# A nanobody against a Flavobacterium gamma-glutamylcyclotransferase family protein

The target, possibly a single domain of this protein: MEKLFAYASLKNEDHQKDLFGRILEGTPETLVGYILKEIQIEEEFGLVHYPIINETNKTEDTISGMLYEVTKQELNQVDRYEGLHYRRVEVHLQSNQKAWAYSAAI

The starting nanobody, numbered sequentially along its chain: QVQLQESGGGVVGPGGSLRLACAFSGRTSFILTMAWFRQTPGEERDFVAAIDKKDGSTSYGDFVEGRFTITRDNAKNTVNLQMNFLKPEDTADYYCAALVEGPLGRYQWYWGQGTQVTVSS

All structures and binding effects here are computed rather than measured, so they may be mistaken.

## Round 1: G102T and R106I

In the binder's CDR3, Gly102 grazes the target's Ser9, His15, Tyr81 and Glu82, while Arg106 rests against its Tyr50, His85 and Tyr86. What happens with beta-branched residues at both sites?

The predicted loss is large. No reliable bound structure emerges, and either mutation could be responsible. The starting design remains the template, the best so far on which each round builds.

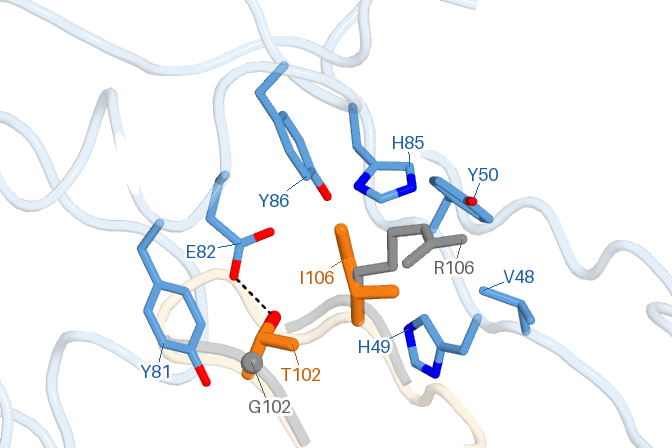
G102T and R106I near target Tyr50, Glu82, His85 and Tyr86, with old side chains gray, new ones orange and target residues blue. Each close-up shows one of several predicted models, with close polar atoms joined by dashes; the discussion ignores those that don't recur across predictions.

## Round 2: M34S and W109Y

The binder's Met34, in CDR1, has no lasting target contact, and its Trp109, in CDR3, only brushes target Phe45. Does shrinking them matter?

Predicted binding is essentially unchanged, and neither mutation is kept. Ser34 stays clear of the target and Tyr109 still brushes Phe45, so little seems at stake.

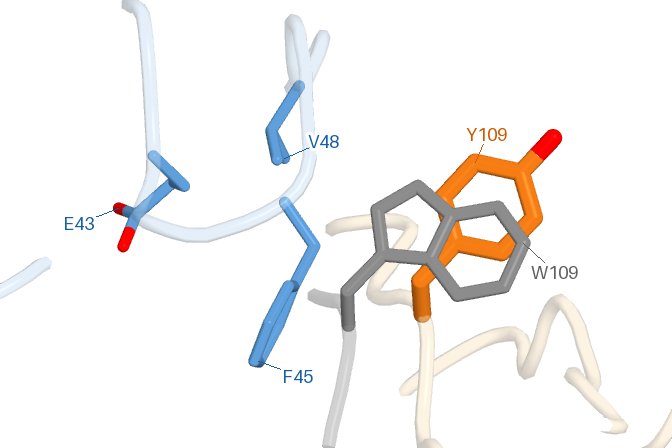
W109Y beside target Glu43, Phe45 and Val48.

## Round 3: S29K

Ser29, in the binder's CDR1, makes no steady contact with the target. What does a long, positive side chain do here?

It is predicted to improve binding, and S29K enters the template. Lys29 lies against the target's helical Asp14 and forms a salt bridge with it, which probably outweighs repulsion from nearby target Lys17. Binder Glu101 also gains a hydrogen bond to target His15.

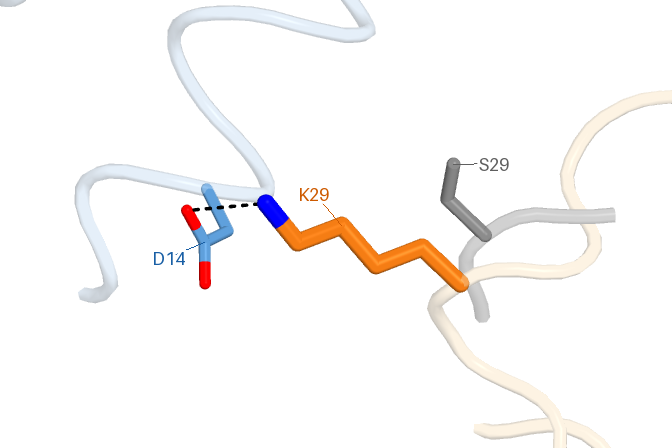
S29K beside target Asp14.

## Round 4: L104A and W109Y

The binder's Leu104, in CDR3, nestles among target Leu10, Val78, Glu82, Tyr86 and Tyr102, and its backbone hydrogen-bonds to Tyr86. Binder Trp109 skims target residues Phe45 through Val48. How do smaller replacements fare?

Predicted binding is sharply reduced, with no dependable docking, so the template stands. Since W109Y was tolerated earlier, suspicion falls on alanine leaving a largely hydrophobic pocket unfilled.

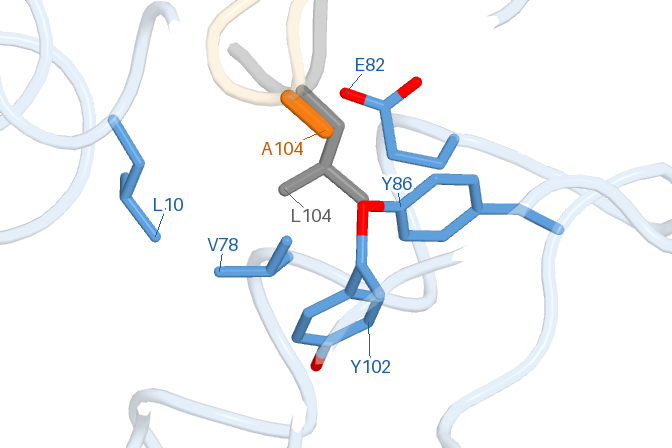
L104A amid target Leu10, Val78, Glu82, Tyr86 and Tyr102.

## Round 5: G102S and G105R

Both binder glycines lie in CDR3: Gly102 lightly touches target Ser9, His15 and Glu82, and Gly105 target Ser9, His49, Pro51 and Tyr86. What comes of giving them side chains?

The pair is predicted to be very harmful and is dropped. The complex becomes uncertain. Arginine may crowd position 105, though its effect cannot be separated from serine's.

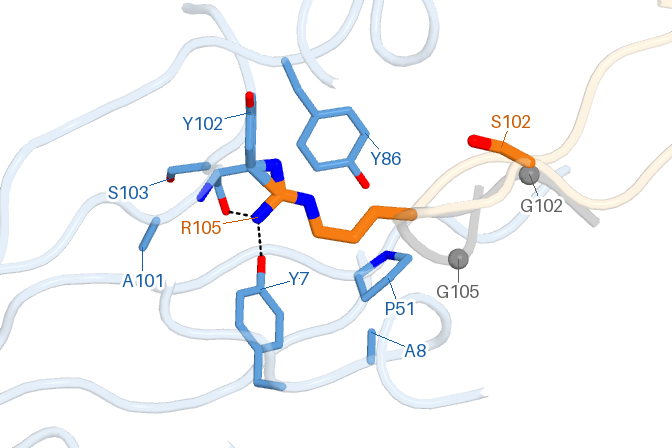
G102S and G105R near target Tyr7, Ala8, Pro51 and Tyr86.

## Round 6: E101L

Glu101, in the binder's CDR3, hydrogen-bonds to target Ser9 and His15. How does a nonpolar residue of similar size compare?

This single mutation brings a large predicted loss and is rejected. No trustworthy complex is found, plausibly because leucine's side chain cannot accept those hydrogen bonds.

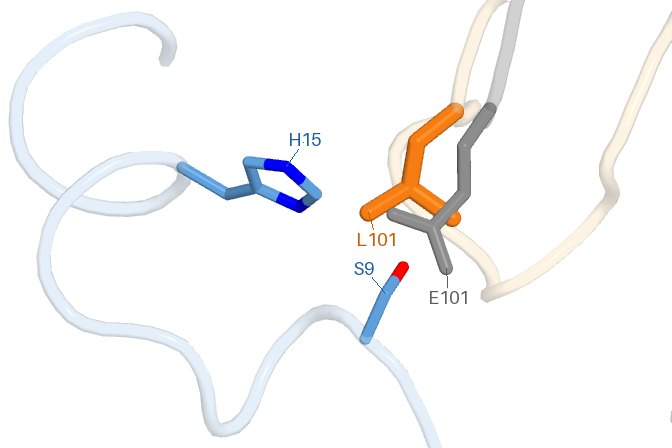
E101L beside target Ser9 and His15.

## Round 7: L104A and Y107R

Binder Leu104 fills the pocket by target Leu10 and Val78. Tyr107, also in CDR3, leans on the target's strand residue His49, and their backbones share a hydrogen bond. What do alanine and arginine do together?

They are predicted to impair binding severely, and neither is kept. Again the binder finds no clear placement. L104A, shared with round 4, is the likelier cause.

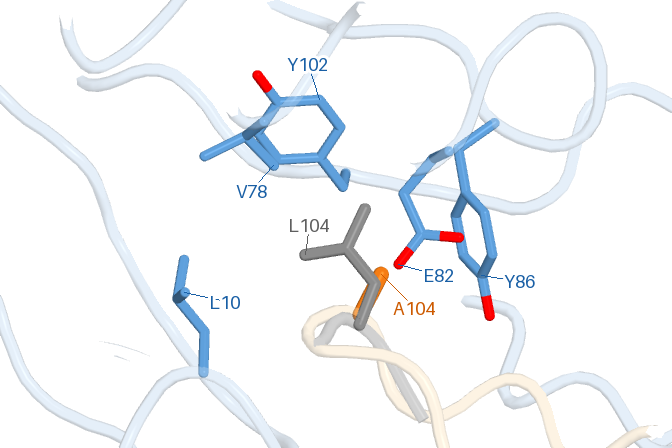
L104A among target Leu10, Val78, Tyr86 and Tyr102.

## Round 8: E101S and G105I

The binder's Glu101 bonds to target Ser9 and His15, while its Gly105 sits lightly by target Pro51 and Tyr86. What if one shrinks and the other grows?

A large predicted loss leaves the template as it is. Without a credible structure, two explanations remain: serine may be too short to reach, or isoleucine too bulky to fit.

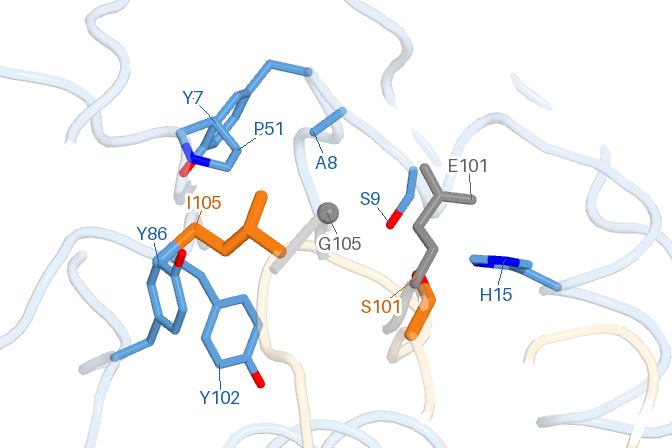
E101S and G105I near target Ser9, His15, Pro51 and Tyr86.

## Round 9: Y107R and W109Y

Binder Tyr107 meets target His49 through both packing and backbone pairing, and binder Trp109 skims the stretch around target Phe45. How do these two mutations combine?

Predicted binding is improved, and both join the template. Arg107 keeps the backbone bond but not the packing, while Tyr109 just brushes target Leu47. Elsewhere, binder Arg106 gains contact with target Val48, and framework Trp111 bonds to the backbone of target Phe45. The gain may come from the loop settling differently, and neither mutation can claim it alone.

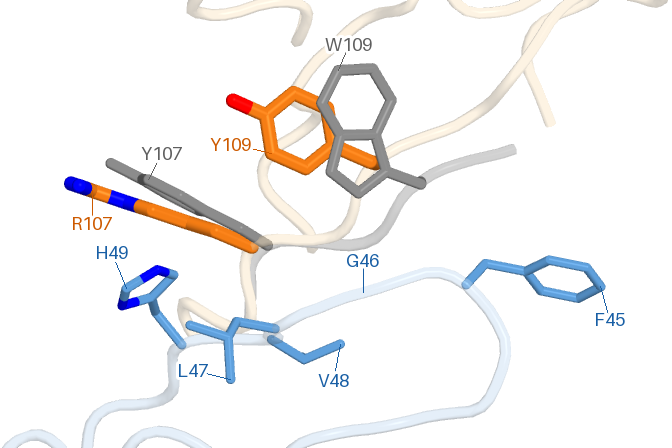
Y107R and W109Y along target Phe45 through His49.

## Round 10: P103V

The binder's Pro103, in CDR3, pairs its backbone with target Leu10 and lies against target His15, Leu19, Tyr81 and Glu82. Does the ring itself matter?

The mutation is predicted to be harmless, but offers no advantage and is not kept. Val103 preserves those contacts and adds a backbone hydrogen bond to Glu82, suggesting that another compact nonpolar residue can serve.

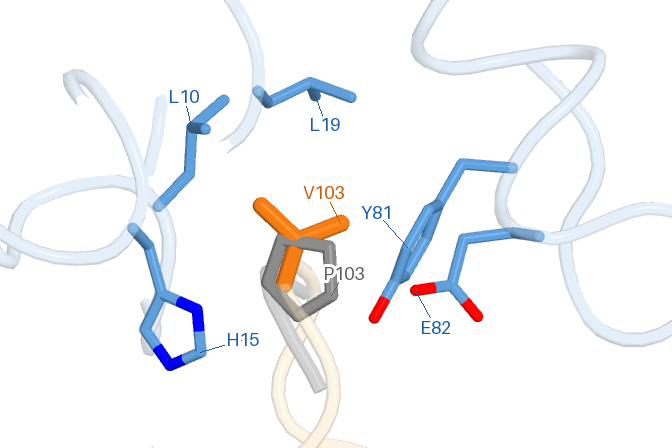
P103V among target Leu10, His15, Leu19, Tyr81 and Glu82.

## Round 11: R106H and Q108W

In this template, binder Arg106 forms a salt bridge with target Glu43 and contacts target Val48, Tyr50 and His85. Gln108, also in CDR3, touches Val48. What do aromatic replacements bring?

They bring a predicted loss and are discarded. His106 lies against target Tyr50, Glu82 and Tyr86 without the salt bridge, a possible cause, while Trp108 finds no partner beyond Val48.

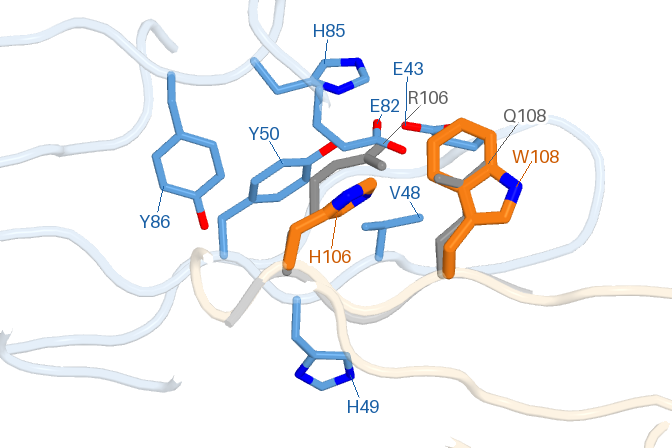
R106H and Q108W near target Glu43, Val48, Tyr50 and Tyr86.

## Round 12: L104N and R107Q

Binder Leu104 occupies the pocket by target Leu10 and Val78, and binder Arg107 pairs backbones with target His49. How do neutral amides compare?

Predicted binding falls steeply, and the template holds. No convincing complex forms. Burying polar asparagine among nonpolar groups is probably costly, although glutamine may contribute.

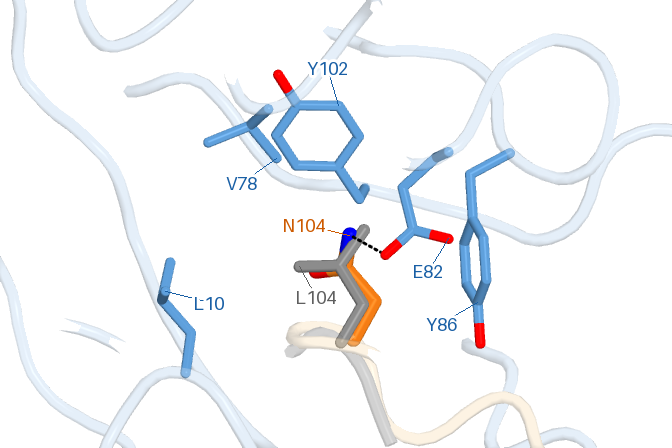
L104N amid target Leu10, Val78, Glu82 and Tyr86.

## Round 13: G102R and G105A

The binder's Gly102 grazes target Ser9, His15 and Glu82, and its Gly105 grazes target Pro51 and Tyr86, among others. What follows from adding a long charged chain and a methyl group?

The combination is predicted to be harmful and is set aside. Arg102 contacts target Tyr81 and forms a salt bridge with Glu82, and Ala105 presses on Pro51. However, binder Pro103 loses its packing with target Leu19 and Glu82, so either mutation may have shifted the loop.

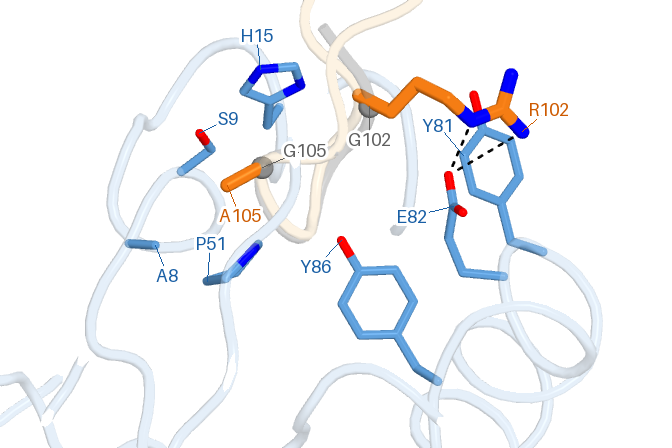
G102R and G105A near target Pro51, Tyr81, Glu82 and Tyr86.

## Round 14: R27E and R106S

Arg27, in the binder's CDR1, forms a salt bridge with target Asp18 and a hydrogen bond with target Tyr81. Binder Arg106 pairs with target Glu43. What happens when one charge is reversed and the other removed?

The result is a large predicted loss, with no settled complex, and neither mutation is kept. Glu27 would likely repel Asp18, and Ser106 would forfeit a salt bridge.

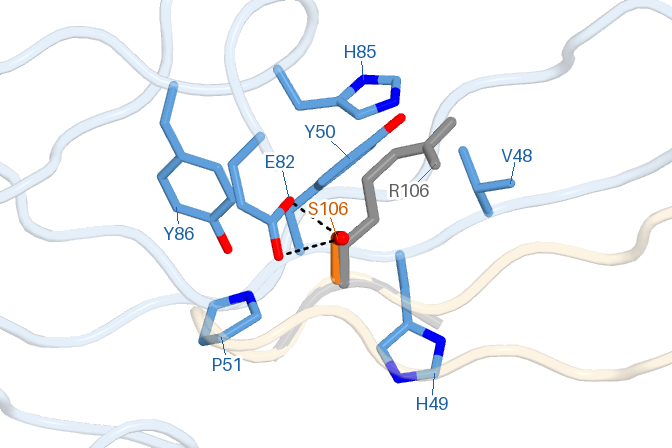
R106S near target Val48, Tyr50, His85 and Tyr86.

## Round 15: L104V and R106S

Binder Leu104 reaches target Leu10 and Val78 in its pocket, while binder Arg106 spans target Glu43, Val48, Tyr50 and His85. How do shorter side chains fare?

Predicted binding is reduced, so the template stays. Val104 still touches target Glu82, Tyr86 and Tyr102, but misses Leu10 and Val78. Ser106 hydrogen-bonds to Glu82 but gives up Glu43, and binder Arg107 loses its backbone bond to target His49. The new hydrogen bonds apparently cannot compensate.

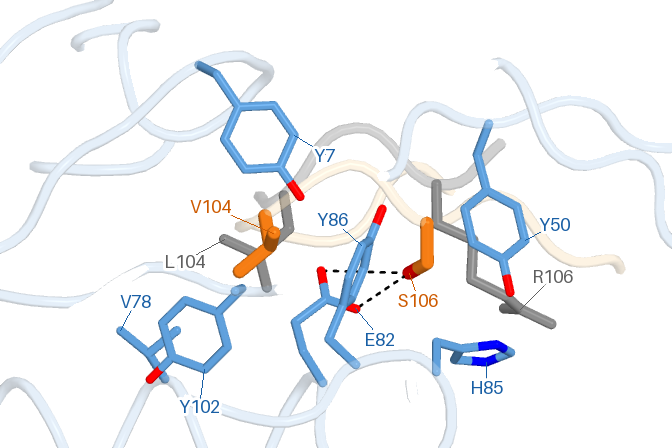
L104V and R106S near target Val78, Glu82, His85 and Tyr86.

## Round 16: K29H and G105Y

Binder Lys29 forms a salt bridge with target Asp14, and binder Gly105 lies close to target Pro51 and Tyr86. What do rings do at these sites?

They are predicted to impair binding greatly and are dropped. No reliable structure emerges. Mostly uncharged histidine probably weakens the pairing with Asp14, and tyrosine may not fit at 105.

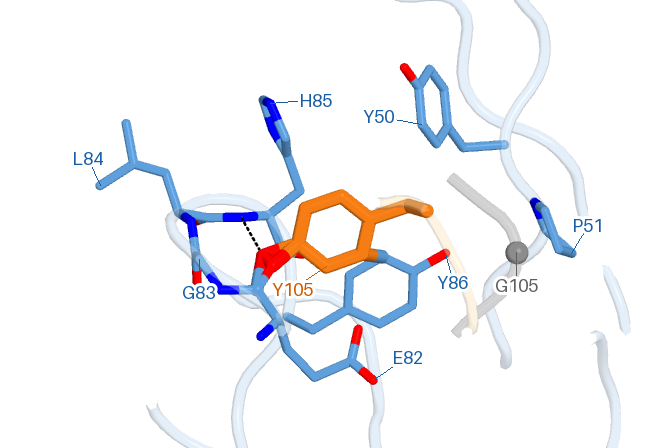
G105Y near target Tyr50, Pro51, His85 and Tyr86.

## Round 17: G102R and R107W

The binder's Gly102 lightly touches target Ser9, His15 and Glu82, while its Arg107 holds target His49 through the backbone alone. What do arginine and tryptophan make of these positions?

The pair is predicted to be helpful and becomes part of the template. Arg102 forms a salt bridge with target Glu82 and a hydrogen bond to the backbone of target Tyr81. Trp107 keeps the backbone pairing and lays its ring against target Val48 and His49. Both plausibly contribute, and the result points toward G105A as the trouble in round 13.

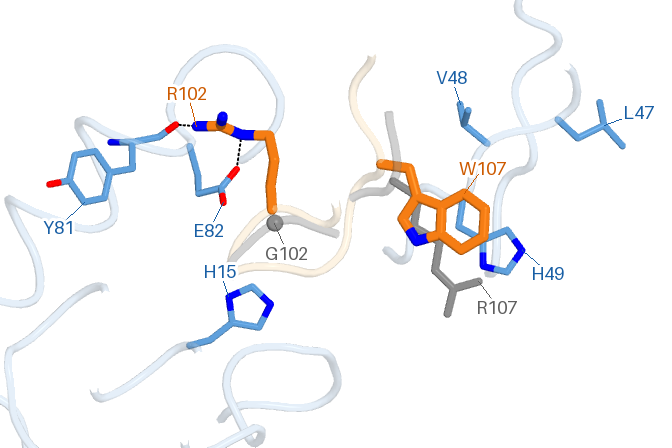
G102R and R107W near target Val48, His49, Tyr81 and Glu82.

## The final design

The best design carries S29K, G102R, Y107W and W109Y. Its predicted gain over the start is large, though confidence in the modelled interface is only moderate.

Its sequence: QVQLQESGGGVVGPGGSLRLACAFSGRTKFILTMAWFRQTPGEERDFVAAIDKKDGSTSYGDFVEGRFTITRDNAKNTVNLQMNFLKPEDTADYYCAALVERPLGRWQYYWGQGTQVTVSS

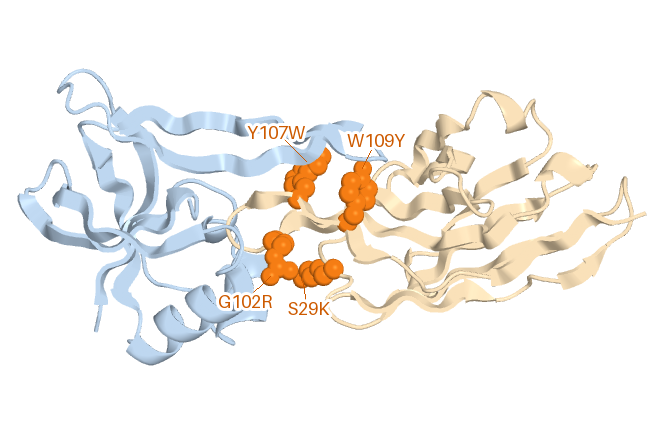
The whole final complex, with the target pale blue, the binder pale orange and the side chains that differ from the start as orange spheres.

## What this target wants from a binder

The predictions favor a CDR3 anchored by leucine at 104, filling the pocket around target Leu10, Val78 and Tyr86, and glutamate at 101, bonding to target Ser9 and His15. Position 103 accepts proline or valine. Position 107 pairs backbones with target His49, and tryptophan there adds packing.

They also favor positive binder residues facing target acids: Arg27 at Asp18, Lys29 at Asp14 and Arg102 at Glu82. Binder Arg106 lies on target Tyr50, His85 and Tyr86, while binder Phe37, Phe47 and Tyr109 gather around target Phe45.

They disfavor leucine at 101, smaller or polar residues at 104, negative charge at 27, and replacing Gly105 or Arg106. Only the first of these warnings rests on a mutation tested alone, so the others are inferences from pairs.